A leucine on one helix of the target, an alpha/beta fold hydrolase from Alcaligenaceae, lay at the centre of the binding site, with a strand and several glycine-rich loops nearby. A 93-residue minibinder faced this surface with its first and third helices. All structures and changes in binding described here came from computation, not measurement.

Target sequence: MLRIRPARPAEPTFAFFPHAGATALSIGRLLTALPPQAGVAVADLPRGGGLDDGTPPRQAAAAAQALAQGLAALFEQDARAPRLVLVGNSYGALLAYETAWHLLDTALSPERLVVSGFRAPVLPPADPPLYRLPLPQLRAELSARYGGPHDDGGSAWGGELGAEALRADLQACDTYRHARAGRLPLPIDVLRLTRDTSTPLEDLRAWQSVTDRPLRMADCAAGHFPWAEAPELIARTLVHLTQAT

Starting binder: DEEKEEIRKFKIADLEDVMNDFEAFIKYFKKEGKDSAANILRKFLKMARKRYEEFEDDDDDDKDKDKKKDKDKDVDDFFKDAQKFFRFLIKKD

Predicted structure:
Amino acid sequence: MLRIRPARPAEPTFAFFPHAGATALSIGRLLTALPPQAGVAVADLPRGGGLDDGTPPRQAAAAAQALAQGLAALFEQDARAPRLVLVGNSYGALLAYETAWHLLDTALSPERLVVSGFRAPVLPPADPPLYRLPLPQLRAELSARYGGPHDDGGSAWGGELGAEALRADLQACDTYRHARAGRLPLPIDVLRLTRDTSTPLEDLRAWQSVTDRPLRMADCAAGHFPWAEAPELIARTLVHLTQAT
Amino acid sequence: DEEKEEIRKFKIADLEDVMNDFEAFIKYFKKEGKDSAANILRKFLKMARKRYEEFEDDDDDDKDKDKKKDKDKDVDDFFKDAQKFFRFLIKKD
């Protein structure tokens, strides 16, 4: 975890969990759209390959445990526990969900989980796994399923440098099997990405099965990569969701 | 090679993404009054633009495979340095 900006007193800290293969750089546009009083943190897992000297985790449980420990380290010296909001997109939604479980018995218990672009964690993957494909076929299939974050058709999935991280994140996502007993004792908000056809509405509604609170759903006019495509819309939506509580 | 041209397109897209992400963080650092961090990141952005132009402006005159390998390695080294530098800037603050 990297803390980009501390929250002002009584303001929420948003902890962002981006899509598979992403780096901490992926939140730059969203960061500039968020109000300056809000705290911002972002997932920063080892990426390997040409990106760093670390080994990217290939299991969602291991990644989520490391991210929870990273959050604890960020706030260790803070005088007050943060108002923590976990925000995940795609694979990052699964990571944020699993991270929330690690935080429940701590001062960092999240106020809320906000998810987008991903099926409920209890559901199996709908499509065959991609992480073993040669890189050209892997990227072609990802682009066909999810598109990209740029209007010009640029790649959302990185190049050869990010291939190890992308494969590791996809493997962690595709091999994940839900093993949590019970439901999270916190609200979950689902951002329905109206231009993203990769996740059926029924699969988004199934997020109700993993929380003991009434699910909220908000429509967002964006594709599968909303933080880059519509950063102002996402920032306003996050502010509204956290003010309404 | 069609496969090699496909890989080249992916590296160009990676450079575009990094340039966009650096511009967003430069704007953030300026808004926060962190001019030193913004100026250093601008130097990385300038280096990224130079690599991007060298890759995109390839007329296919470079039939020398060794020169093409050197350009690919230069892009790879740039991405690794950029990631390492970004983590340093954030942790320093």

Each variant was compared with its parent sequence, the best design up to that point, and replaced it only if predicted to bind better. Substitutions always refer to the binder.

## Variant 1: F10H + D17N

For F10H + D17N, predicted binding was higher. On helix 1, H10 kept the phenylalanine's contact with target R139 and added target P149. D17 had only grazed the target, whereas N17 packed against target G154 and hydrogen-bonded to its backbone. An amide can donate a hydrogen bond where a carboxylate cannot, which may suit this loop. Both substitutions were carried forward, their separate contributions unknown.

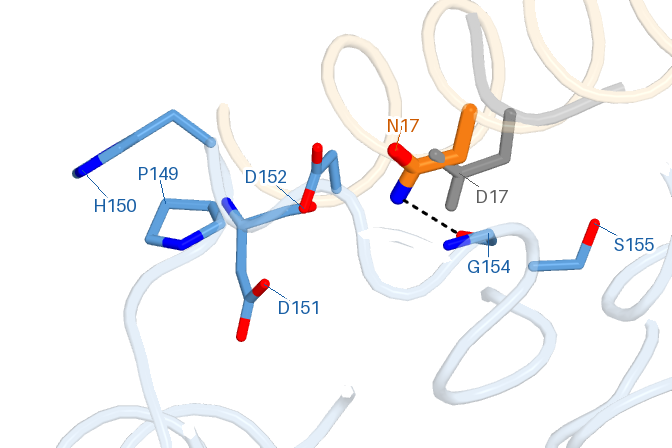
D17N near target H150, G154 and S155, with the old side chain gray, the new one orange and target residues blue. These views use one predicted model apiece and draw its polar contacts as dashes; a bond that most other predictions lack is treated as absent in the text.

## Variant 2: A24T + Y28Q + I90L

The predicted effect of A24T + Y28Q + I90L on binding was strongly negative, and the variant could not be placed reliably on the target. In the parent sequence, binder A24 had rested against target G28 and R29, Y28 against target I4, R5 and L31, and I90 against target L2 and I4. Crowding by threonine or loss of the aromatic ring could have been responsible, but no new contacts were available to judge by.

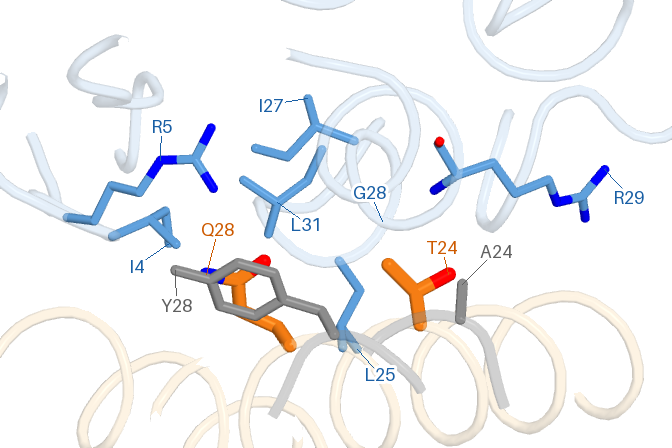
Y28Q and A24T, laid onto the parent sequence's pose, near target I4, R5, G28, R29 and L31.

## Variant 3: E3V + H10Q + F86V

If tested, E3V + H10Q + F86V would be expected to fall behind the parent sequence. V3 still touched target P136, but Q10 kept only target R139, losing P149. On helix 3, F86 had covered target A24 and L25, while valine reached only L25. The backbone hydrogen bond from binder N17 also disappeared. Replacing two rings with smaller side chains plausibly loosened the fit.

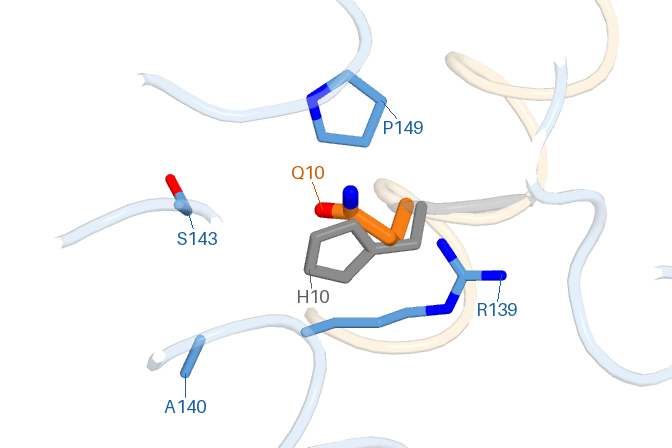
H10Q beside target R139 and P149.

## Variant 4: D64N + K84R + F86L

D64N + K84R + F86L was expected to weaken the complex greatly. Binder position 64, in a loop, made no lasting contact in either form. K84 had packed against target L51, which arginine merely brushed, and L86 held target L25 but lost A24. These modest changes did not explain so large a drop.

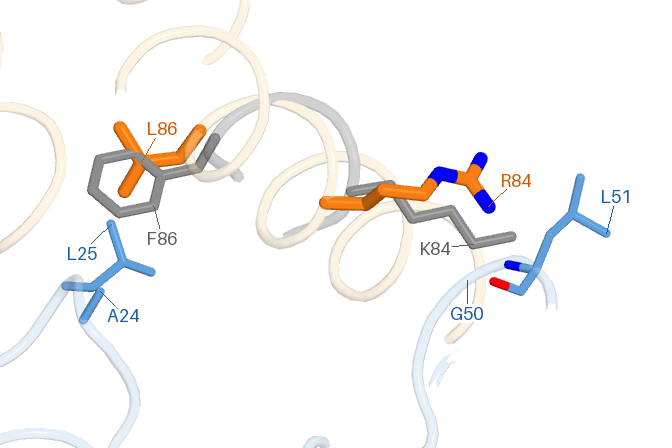
F86L and K84R near target A24, L25, G50 and L51.

## Variant 5: K80L + R87K + I90M

In the model, K80L + R87K + I90M looked like a worse binder than the parent sequence. L80 kept target G50 and L51 but lost L161, while M90 touched the same strand residues as isoleucine. R87 had formed salt bridges with target D44 and D53 and a hydrogen bond to the backbone of target L45. Lysine preserved the salt bridges alone, suggesting that charge replaced only part of what arginine's broad guanidinium group supplied.

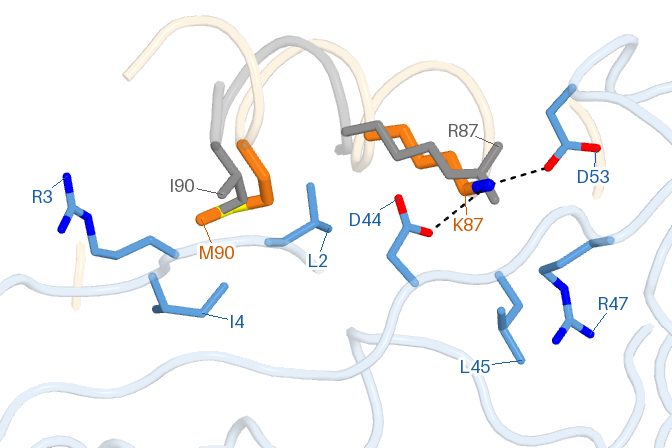
R87K and I90M near target L2, I4, D44, L45 and D53.

## Variant 6: D21Y + R87H

The D21Y + R87H variant probably bound less strongly, according to the prediction. On helix 1, tyrosine packed against target L25, S26 and G153 but gave up the aspartate's hydrogen bonds to target S155. H87, shorter than arginine and largely uncharged, hydrogen-bonded to target D44 without forming salt bridges. The extra packing apparently did not repay these polar losses.

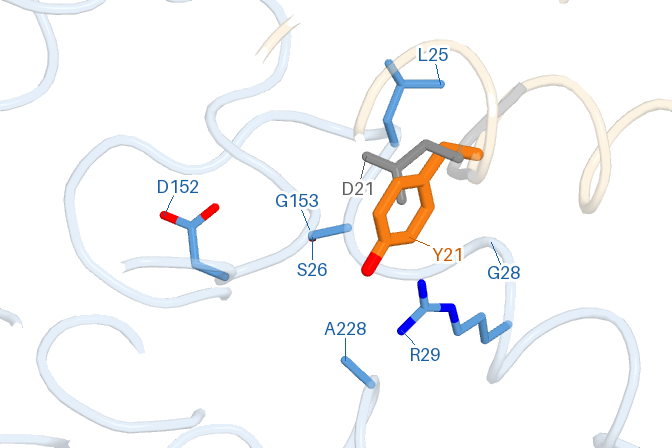
D21Y beside target L25, S26 and G153.

## Variant 7: F22L + A24G + D93Q

For F22L + A24G + D93Q, computed binding rose. L22 packed against target L25 as phenylalanine had, and the binder's last residue made no stable contact in either form. G24 lost the alanine's packing against target G28 and R29, while binder K27 gained target T32. Removing a methyl group may have let the helices settle together, consistent with the poor prediction for the variant containing the larger threonine. All three substitutions entered the parent sequence.

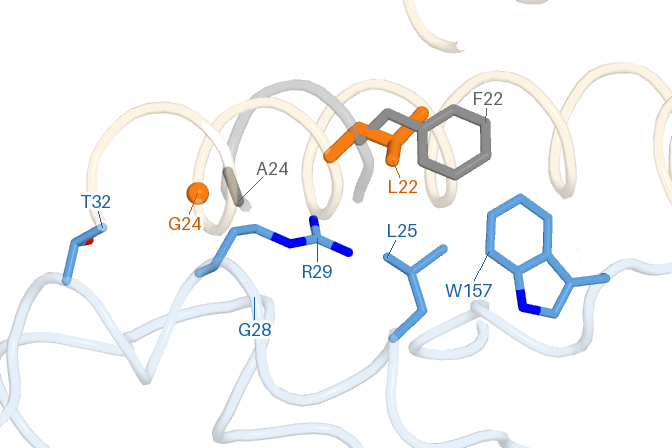
A24G and F22L near target L25, G28, R29 and T32.

## Variant 8: E6S + A82F

The modelled effect of E6S + A82F on binding was roughly neutral. Serine lost the glutamate's packing against target P136 and A140, while F82 reached target L25, which alanine had not. The loss and gain may have cancelled, or both may have mattered little. Neither substitution was kept.

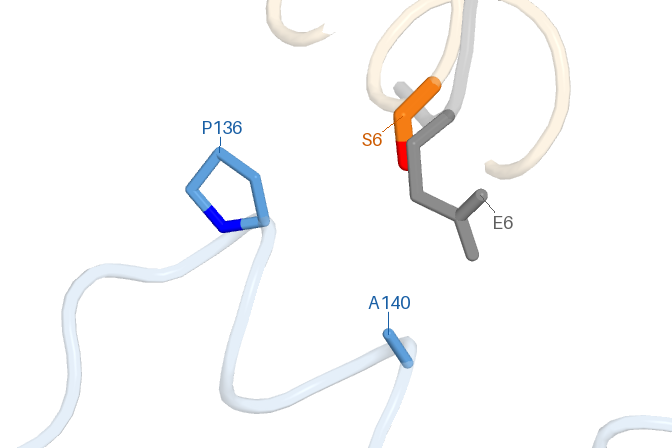
E6S near target P136 and A140.

## Variant 9: H10W + E16T + D21H

Put to the test, H10W + E16T + D21H was predicted to trail the parent sequence. W10 touched the same target residues as histidine, and position 16 stayed out of the interface. In this parent sequence, binder D21 formed a salt bridge with target R29 and hydrogen bonds to the R29 backbone and target S155. Histidine exchanged these for a hydrogen bond to target D152, probably a poor trade beside a positively charged arginine.

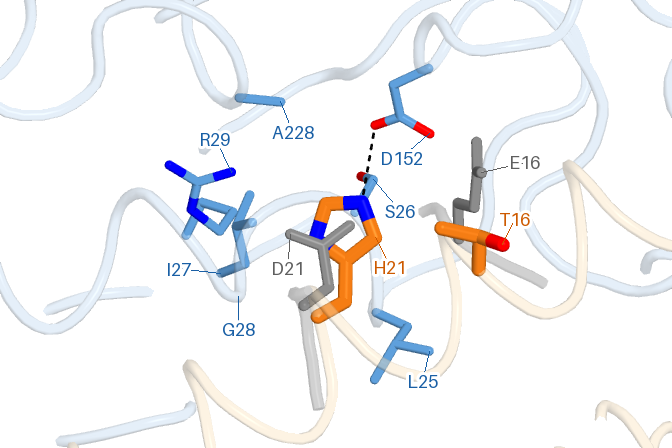
D21H and E16T, with target L25, S26, R29 and D152.

## Variant 10: E6H + D21G + D76K

E6H + D21G + D76K was expected to weaken the complex. H6 only grazed target A140, and K76 packed against target L161. Glycine at 21 lost the aspartate's salt bridge and hydrogen bonds along with most of its packing, and the binder shifted on the target. Large and small replacements for D21 had now both accompanied predicted losses, pointing to the carboxylate as the useful feature.

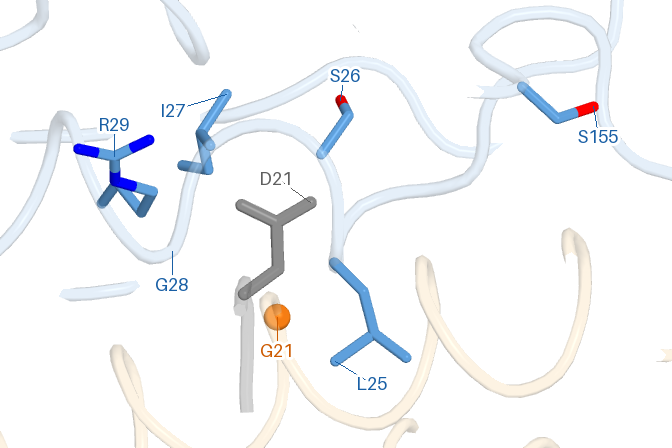
D21G near target L25, G28, R29 and S155.

## Variant 11: F25Y + F86L + I90G

F25Y + F86L + I90G appeared in the prediction to be a poorer binder than the parent sequence. Binder F25 had nestled among target I4, L25, I27, G28 and L31. Tyrosine gained a hydrogen bond to the backbone of target A24 but lost I27. L86 retained target A24 and L25 this time, whereas G90 gave up the packing against target L2 and I4. A hydroxyl in a hydrophobic patch and a helix-destabilizing glycine were both plausible costs.

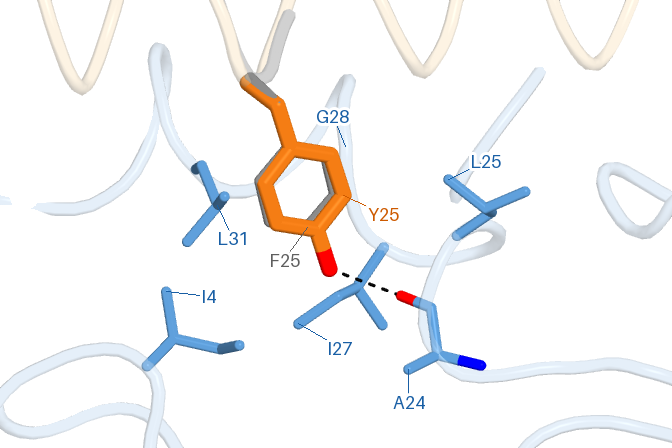
F25Y among target I4, A24, L25, I27, G28 and L31.

## Variant 12: D76N + F86Y + R87N

By computation, D76N + F86Y + R87N probably bound far less strongly. N76 stayed at the margin of the interface, and Y86 added target T23 and a hydrogen bond to the backbone of target A24. N87 hydrogen-bonded to the backbone of target L51 but abandoned target D44, L45 and D53. Losing the arginine's network seemed the likeliest cause, in line with the lysine and histidine variants, although burying the tyrosine hydroxyl could also have contributed.

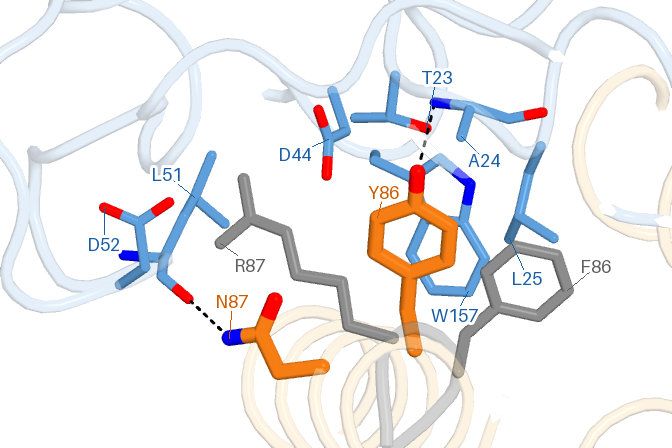
R87N and F86Y near target T23, A24, L25, D44 and L51.

## Variant 13: K11Y + V18A + R51L

For K11Y + V18A + R51L, binding was predicted to be higher. Y11 packed against target G159, where lysine had made no lasting contact, and binder D14 gained a hydrogen bond to the backbone of target G158. A flat ring can lie well against a glycine-rich loop, which may have outweighed A18 losing the valine's contact with target L25. Binder position 51, on helix 2, remained outside the interface. All three substitutions were carried forward.

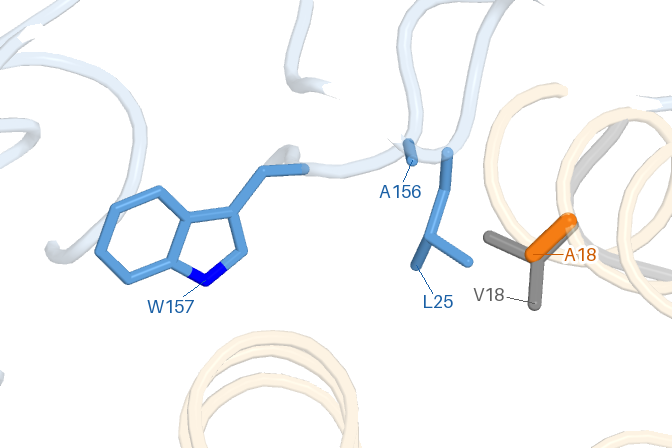
V18A near target L25, A156 and W157.

## Variant 14: K46D + F79L + Q83V

The computed effect of K46D + F79L + Q83V on binding was about neutral. Binder position 46 stayed clear of the target. L79 packed against target W157, and V83 against target T23 and L51, just as their predecessors had, so smaller hydrophobic side chains apparently sufficed. Binder N17 lost its backbone hydrogen bond without evident cost. The parent sequence was retained.

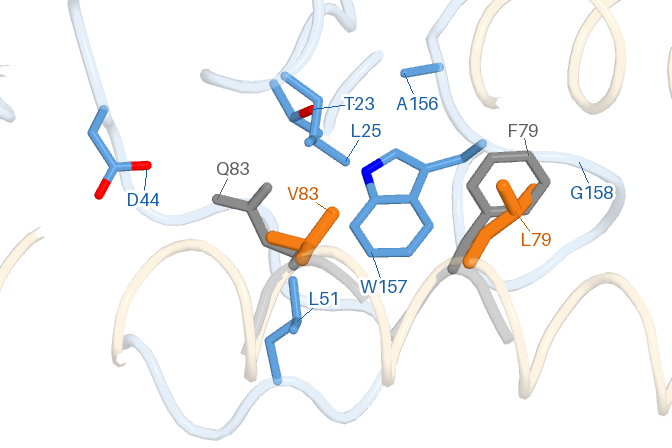
Q83V and F79L near target T23, L51 and W157.

## Variant 15: N20L + K84R

If tested, N20L + K84R would be expected to come out level with the parent sequence. L20 packed against target R29 as asparagine had, while R84 again loosened the contact with target L51. This suggested that K84R alone had not caused the large predicted drop in variant 4. Neither substitution was kept.

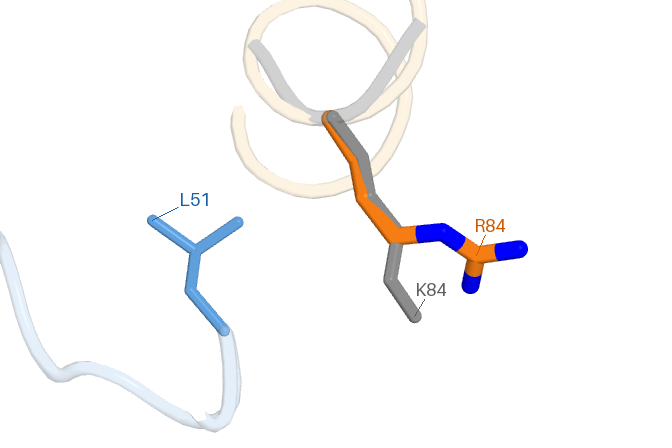
K84R beside target L51.

## What the target favored

The best design was variant 13, predicted to bind far better than the start and with a confidently modelled interface. It carried F10H + K11Y + D17N + V18A + F22L + A24G + R51L + D93Q.

Final binder: DEEKEEIRKHYIADLENAMNDLEGFIKYFKKEGKDSAANILRKFLKMARKLYEEFEDDDDDDKDKDKKKDKDKDVDDFFKDAQKFFRFLIKKQ

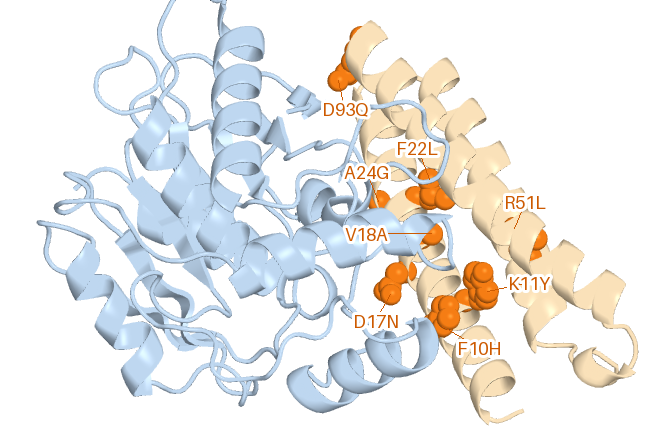
The final complex, with the target pale blue, the binder pale orange and side chains that differ from the start as orange spheres.

Because substitutions always came in groups, preferences at single positions remained inferences. The predictions favored a hydrophobic centre, with binder F25, Y28, F86 and I90 covering target L2, I4, A24, L25 and L31. Two charged residues flanked it: an aspartate at binder position 21 facing target R29, and an arginine at 87 reaching target D44, D53 and the L45 backbone. Elsewhere on the binder, they favored glycine at 24, histidine at 10 beside target R139, and tyrosine at 11 and asparagine at 17 against the target's glycine-rich loop.

Binder positions 20, 79, 83 and 84 appeared more tolerant. The predictions argued against replacing binder D21 or R87, even with lysine for the arginine, and against shrinking the central hydrophobic side chains or adding hydroxyls to binder F25 and F86.